Target, serine acetyltransferase from Bifidobacterium: MIVTKSDLREYIREDQRMQPWPSNPLKRIIGAGGAMVRWKVYLRKCDYHHNVSQNLYHKLAYVWYLFFLKKYERRFCSEIPINVFGKGLLIWHPGRIIVNPESTVGDYCSLSSGVVIAQAHGRCPVVGHHVEFMIDSKVLGGVQSRRLCTDWRKRFSTQTY

Starting design, a 63-residue minibinder: DDEILARIFELGVRLFESNDEEEKERIIAELIEIANNEDVDEDYREFARSVLQIFEEEEAERQ

The target's site is helical, with a nonpolar, largely aromatic patch (Leu56, Tyr57, Leu60, Ala61, Trp64, Tyr65, Phe68) and basic residues including Lys5, Arg38 and Lys71. The binder meets it with helices 1 and 3. Every structure and every verdict on binding here comes from computation, not experiment. Each step is compared with the baseline, the best design so far.

Binder glycine 12, in helix 1, grazes target Trp64, while glutamate 61, in helix 3, forms salt bridges with target Arg38 and Arg75. What follows from changing glycine 12 to methionine and glutamate 61 to aspartate?

Prediction: The modelled interface deteriorates, and the binder cannot be placed reliably. Methionine may crowd Trp64, or the shorter acid may miss the arginines; the effects cannot be separated.

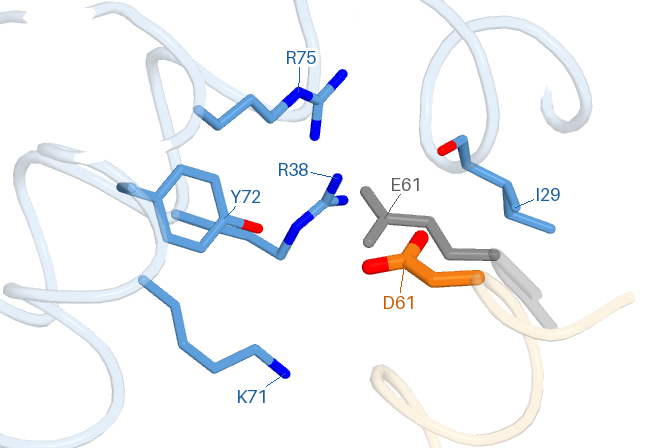
Glutamate 61 to aspartate near target Arg38 and Arg75, with the old side chain gray, the new one orange and target residues blue. The close-ups each come from a single predicted structure, whose polar contacts are dashed; the text goes by what most predictions agree on, which may be fewer bonds.

Binder leucine 5, in helix 1, rests against target Leu56, Tyr57 and Leu60. What if we change leucine 5 to phenylalanine and the arginine-paired glutamate 61 to arginine?

Prediction: The pair is predicted to destabilize the complex, leaving no trustworthy pose. A positive charge facing the target's arginines could be repelled, though the bulkier ring may also contribute.

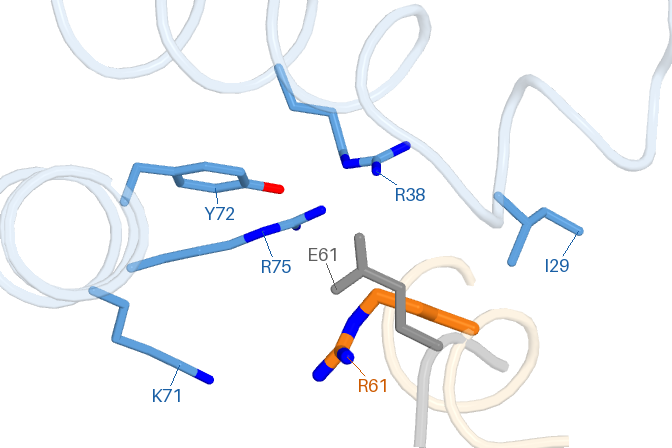
Glutamate 61 to arginine, with target Arg38, Lys71 and Arg75.

In helix 3, binder serine 50 hydrogen-bonds to target Tyr65. How does serine 50 to tryptophan fare?

Prediction: Predicted affinity falls, and the binder's placement becomes uncertain. A large ring probably suits this small polar contact poorly.

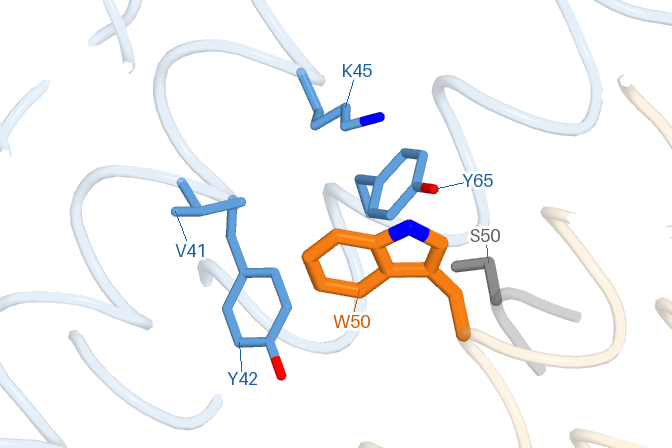
Serine 50 to tryptophan, with target Tyr42, Lys45 and Tyr65.

What does leucine 5 to lysine do to the binder's contact with target Leu56, Tyr57 and Leu60?

Prediction: The substitution is predicted to be damaging, and no convincing pose emerges. Holding a charge against nonpolar side chains is likely costly.

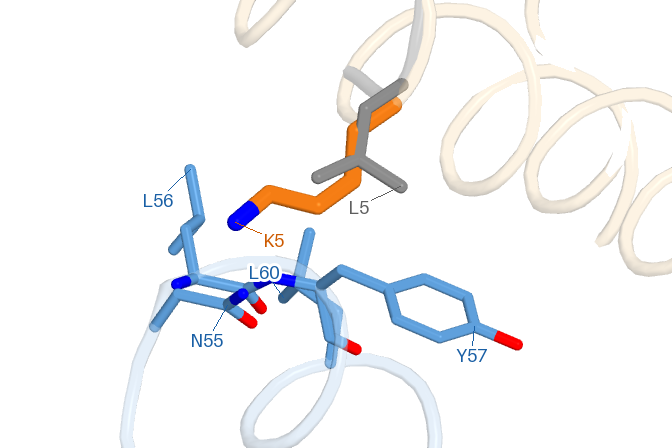
Leucine 5 to lysine, laid onto the baseline pose beside target Leu56, Tyr57 and Leu60.

In helix 3, binder phenylalanine 47 contacts target Tyr57, Ala61 and Trp64, and isoleucine 54 contacts target Tyr42, Trp64, Tyr65 and Phe68. What comes of phenylalanine 47 to tryptophan with isoleucine 54 to glutamate?

Prediction: Predicted affinity rises sharply, and both substitutions enter the baseline. Trp47 keeps the old contacts and adds target Leu60 and Tyr65. Glu54 gives up Tyr65 but hydrogen-bonds to Trp64, whose ring NH is a natural donor. Elsewhere, binder Asp2 gains target Leu56, and binder Leu5 loses target Leu60. Broader packing and the new hydrogen bond may both help, but neither is tested alone.

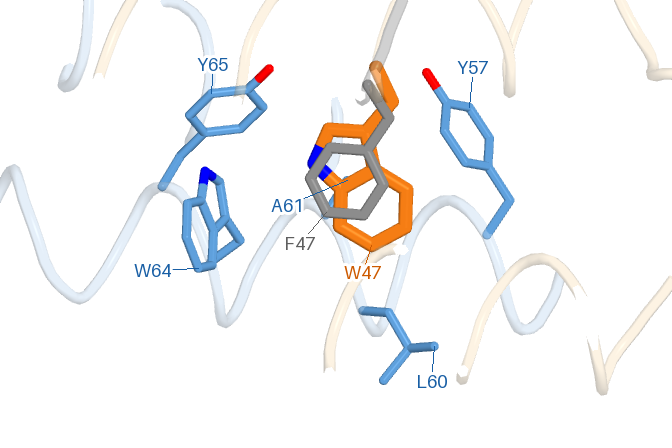
Phenylalanine 47 to tryptophan, with target Tyr57, Leu60, Ala61, Trp64 and Tyr65.

Binder phenylalanine 16, in helix 1, lies against target Trp64 and Phe68. What is the effect of phenylalanine 16 to alanine?

Prediction: The modelled interface deteriorates severely, with no dependable pose. A methyl group is presumably too small to cover those rings.

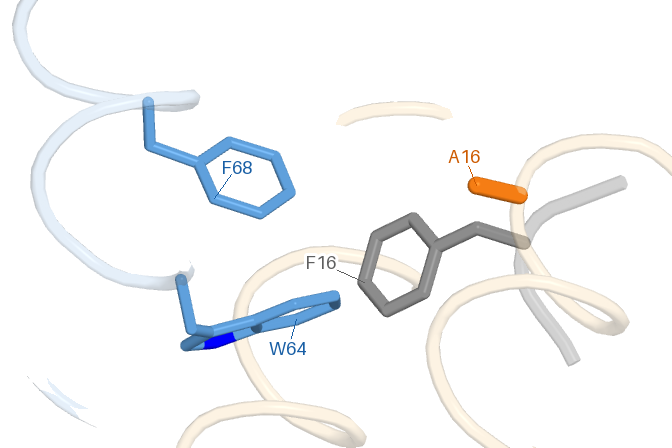
Phenylalanine 16 to alanine, with target Trp64 and Phe68.

Binder glutamate 61 now touches target Ile29 and pairs with Arg38. What about glutamate 61 to valine, together with phenylalanine 16 to methionine at target Trp64 and Phe68?

Prediction: Together they are predicted to destabilize the complex. Met16 retains both aromatic partners, and Val61 still touches Ile29, but the salt bridge is gone, which may account for the loss.

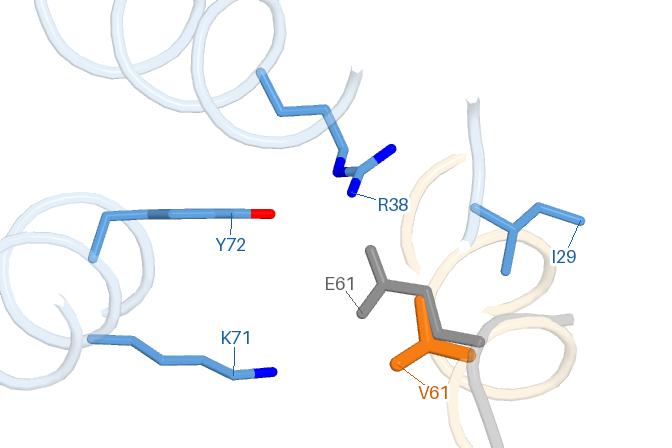
Glutamate 61 to valine, with target Ile29 and Arg38.

In the baseline, binder leucine 5 contacts target Leu56 and Tyr57. How does the complex respond to leucine 5 to arginine?

Prediction: Predicted affinity falls steeply. Arg5 keeps only Tyr57 and the binder shifts: its Asp2 leaves target Leu56, and its Glu46 trades target Lys5 for Lys45. As with lysine, a long cation seems ill suited to this nonpolar spot.

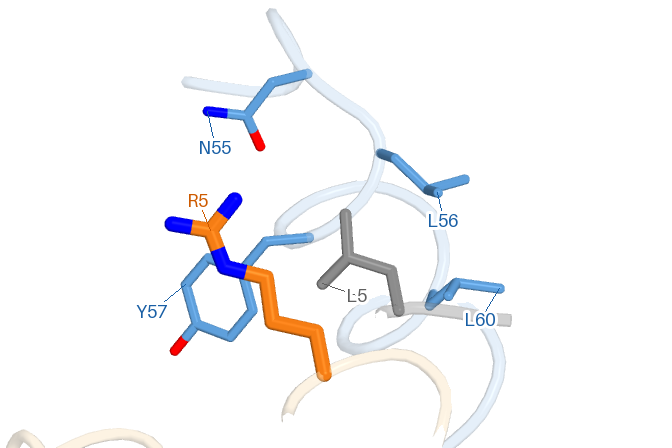
Leucine 5 to arginine, with target Leu56, Tyr57 and Leu60.

What does phenylalanine 16 to methionine do alone, where the binder's ring meets target Trp64 and Phe68?

Prediction: It is predicted to be advantageous and is carried forward. Met16 holds both contacts, and binder Glu58 now also lies against Phe68. A flexible, sulfur-containing chain may fit the rings more closely. This points to Val61 as the liability in the earlier pairing.

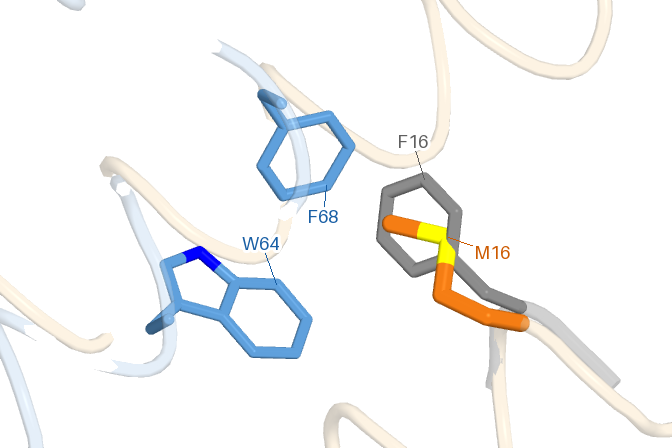
Phenylalanine 16 to methionine, with target Trp64 and Phe68.

Binder glutamate 54 now hydrogen-bonds to target Tyr42 and Trp64 and leans on Tyr42 and Phe68. What happens with glutamate 54 to glutamine?

Prediction: The amide is predicted to be highly damaging. Gln54 touches Tyr42, Trp64 and Tyr65 and still bonds to Trp64, but loses Phe68 and the hydrogen bond to Tyr42. Binder Trp47 also loses target Tyr65, and binder Glu61 swaps target Lys71 for Arg75. These scattered changes may matter more than the missing charge.

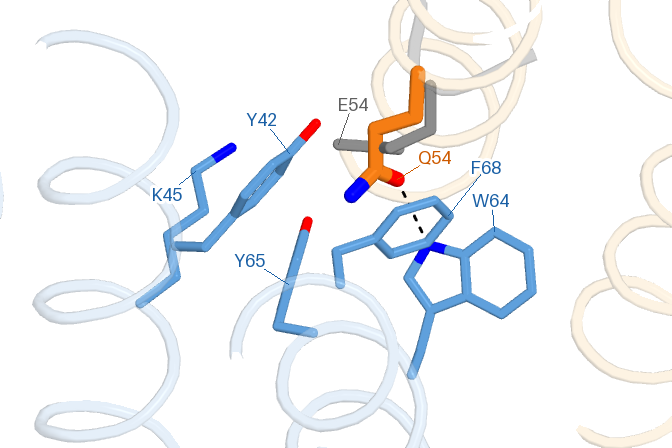
Glutamate 54 to glutamine, with target Tyr42, Trp64, Tyr65 and Phe68.

Binder phenylalanine 9, in helix 1, covers target Leu60, Val63 and Trp64. Where does phenylalanine 9 to leucine lead?

Prediction: The modelled interface deteriorates markedly. Leu9 reaches only Trp64, while binder Trp47 loses target Tyr65 and binder Glu61 loses target Lys71. Leucine appears too small to span this surface.

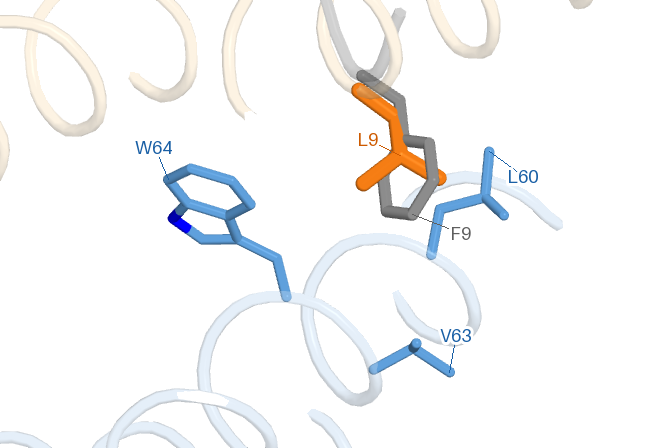
Phenylalanine 9 to leucine, with target Leu60, Val63 and Trp64.

Binder glutamate 46, in helix 3, makes a salt bridge with target Lys5. What results from glutamate 46 to leucine?

Prediction: There is a large fall in predicted affinity. Leu46 finds no lasting partner on the target, suggesting that the position contributes through its charge.

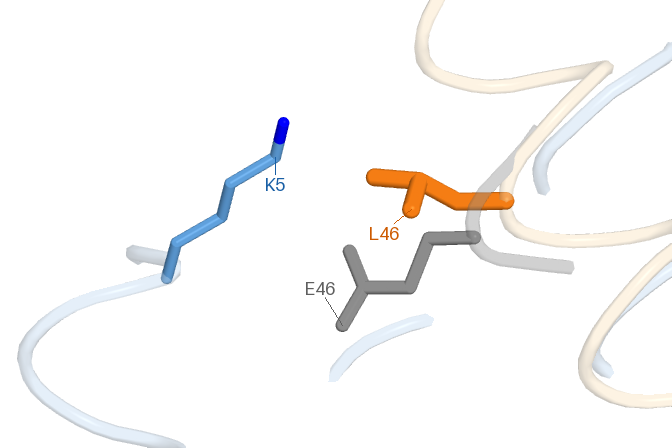
Glutamate 46 to leucine, with target Lys5.

Binder leucine 5 still sits on target Leu56 and Tyr57. What should we expect from leucine 5 to proline?

Prediction: Proline is predicted to stabilize the complex and joins the baseline. Pro5 touches only Tyr57, and binder Glu61 loses a hydrogen bond to target Tyr72, so the contacts do not explain the gain. A compact, uncharged ring may suit the tyrosine, and proline is often accommodated near the start of a helix.

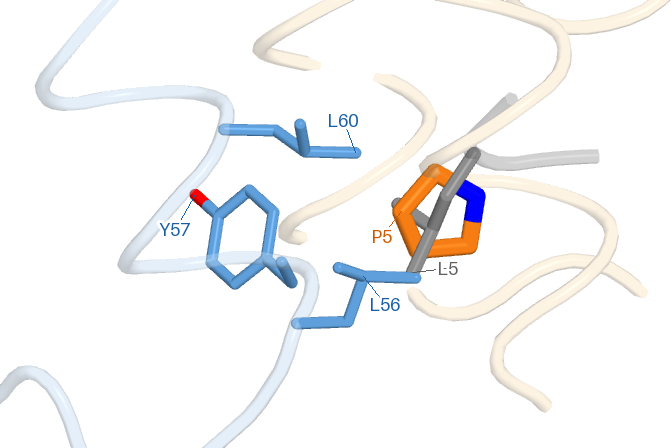
Leucine 5 to proline, with target Leu56, Tyr57 and Leu60.

In helix 3, binder valine 51 abuts target Trp64. What is the outcome of valine 51 to isoleucine?

Prediction: Isoleucine is predicted to be tolerated, with no clear gain, so valine stays. Ile51 keeps the Trp64 contact, although binder Glu54 loses its hydrogen bond to target Tyr42. There seems to be room for an extra carbon.

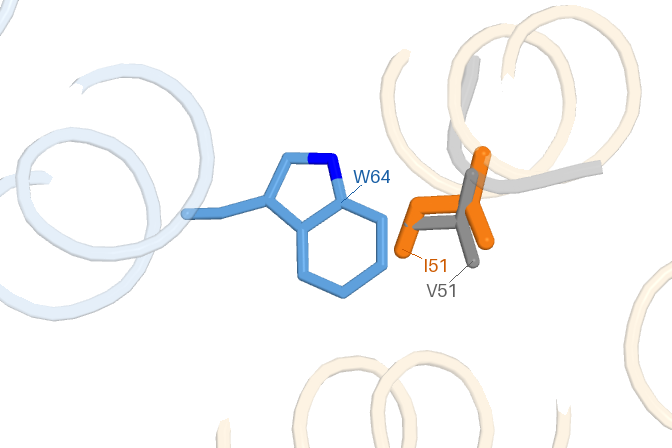
Valine 51 to isoleucine, with target Trp64.

And valine 51 to tryptophan, at the same contact with target Trp64?

Prediction: This is predicted to destabilize the complex greatly. Trp51 touches Trp64, but binder Phe9 loses its contact with that ring and binder Glu54 its hydrogen bond to it. New polar contacts with target Lys45, Tyr72 and Arg75 do not compensate. The bulk probably displaces its neighbours.

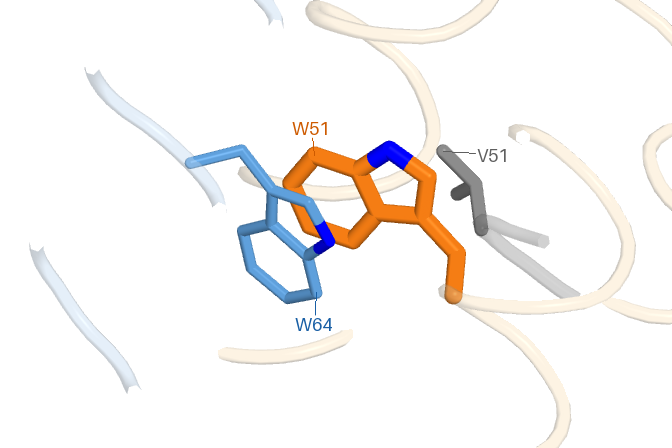
Valine 51 to tryptophan, with target Trp64.

Binder serine 50 still hydrogen-bonds to target Tyr65. How does serine 50 to tyrosine compare?

Prediction: Predicted affinity falls. Tyr50 lies against target Lys45 and makes no bond to Tyr65, while binder Glu54 gains packing on target Trp64. The hydroxyl is likely carried too far out to replace serine's.

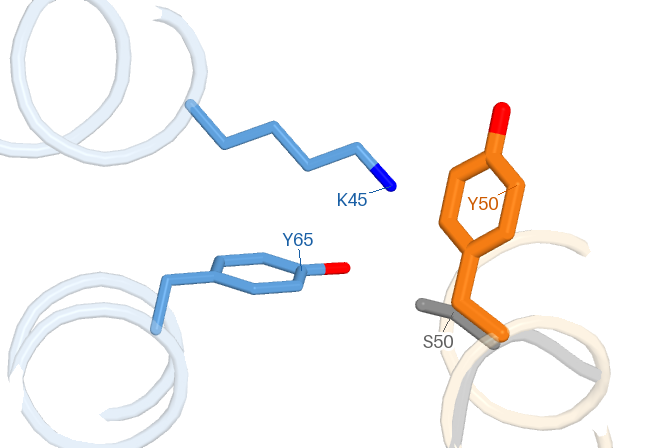
Serine 50 to tyrosine, with target Lys45 and Tyr65.

What does glutamate 54 to valine do, given the binder acid's hydrogen bonds to target Tyr42 and Trp64 and its contact with Phe68?

Prediction: Predicted affinity is essentially unchanged, and glutamate is retained. Val54 nestles against Tyr42, Trp64 and Phe68. Binder Glu57 and Glu58 engage target Arg38, and Glu58 bonds to Tyr42, while Glu61 loses target Lys71. These gains may offset the lost bonds. Charge at 54 thus looks dispensable; Phe68 contact, which valine keeps and glutamine loses, may count for more.

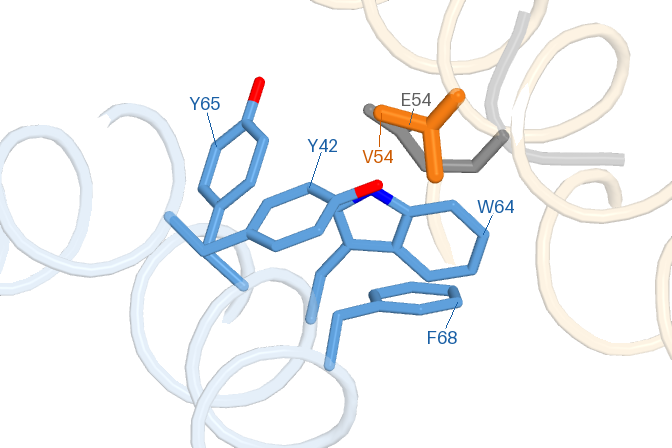
Glutamate 54 to valine, with target Tyr42, Trp64 and Phe68.

Binder tryptophan 47 spans target Tyr57, Leu60, Ala61, Trp64 and Tyr65, and serine 50 bonds to Tyr65. What follows from tryptophan 47 to phenylalanine with serine 50 to valine?

Prediction: The combination is predicted to be severely damaging. Phe47 loses Leu60 and Tyr65, and Val50 touches Tyr65 without a hydrogen bond. Either loss could be responsible.

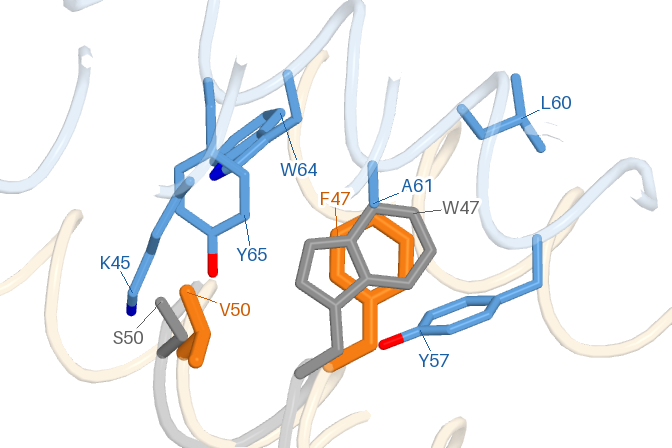
Tryptophan 47 to phenylalanine and serine 50 to valine, with target Tyr57, Leu60, Trp64 and Tyr65.

Binder glycine 12 only brushes target Trp64. What is the effect of glycine 12 to asparagine?

Prediction: The modelled interface deteriorates sharply. Asn12 presses on Trp64, and binder Phe9 loses that contact. Glycine probably leaves space that the target's ring needs.

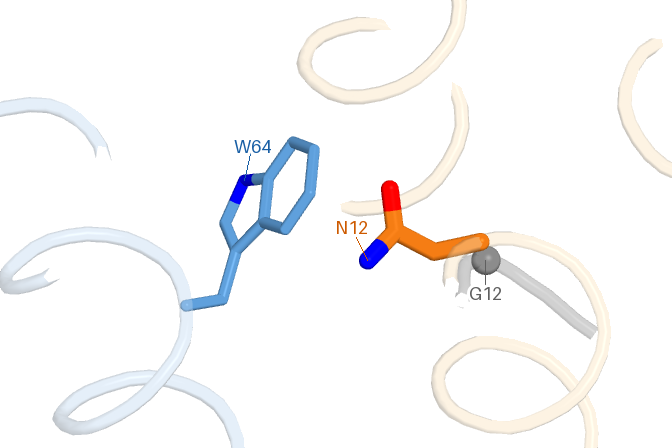
Glycine 12 to asparagine, with target Trp64.

The best design overall carries leucine 5 to proline, phenylalanine 16 to methionine, phenylalanine 47 to tryptophan and isoleucine 54 to glutamate. Its interface is modelled with confidence, and its predicted affinity is far above that of the start.

Final design: DDEIPARIFELGVRLMESNDEEEKERIIAELIEIANNEDVDEDYREWARSVLQEFEEEEAERQ

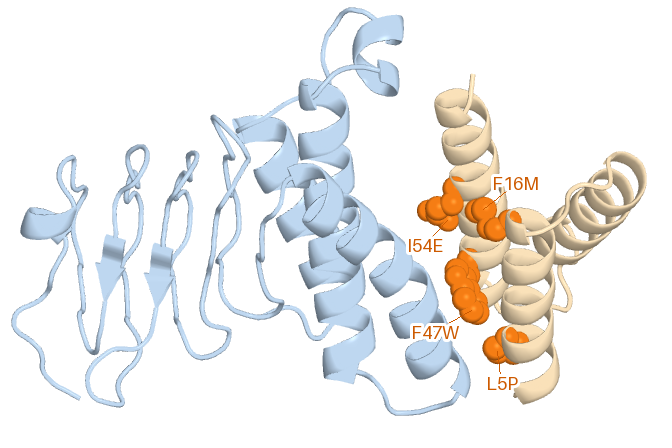
The whole final complex, with the target pale blue, the binder pale orange and side chains that differ from the start as orange spheres.

The predictions favor a binder that surrounds target Trp64 with closely fitted side chains: a broad aromatic at 9, methionine at 16, valine or isoleucine at 51, and glycine leaving room at 12. Tryptophan at 47 extends the packing from target Tyr57 to Tyr65, though it is never assessed alone. At 54, glutamate or valine suits target Tyr42 and Phe68. Proline is preferred at 5, beside target Tyr57, and serine at 50, bonded to target Tyr65.

Around this core, the predictions favor acids facing the target's basic residues, notably binder Glu46 at Lys5 and probably Glu61 near Arg38 and Lys71. They argue against removing those acids, placing a positive charge at 5, shrinking 9 to leucine or 16 to alanine, using glutamine at 54, adding a side chain at 12, or putting large rings at 50 or 51.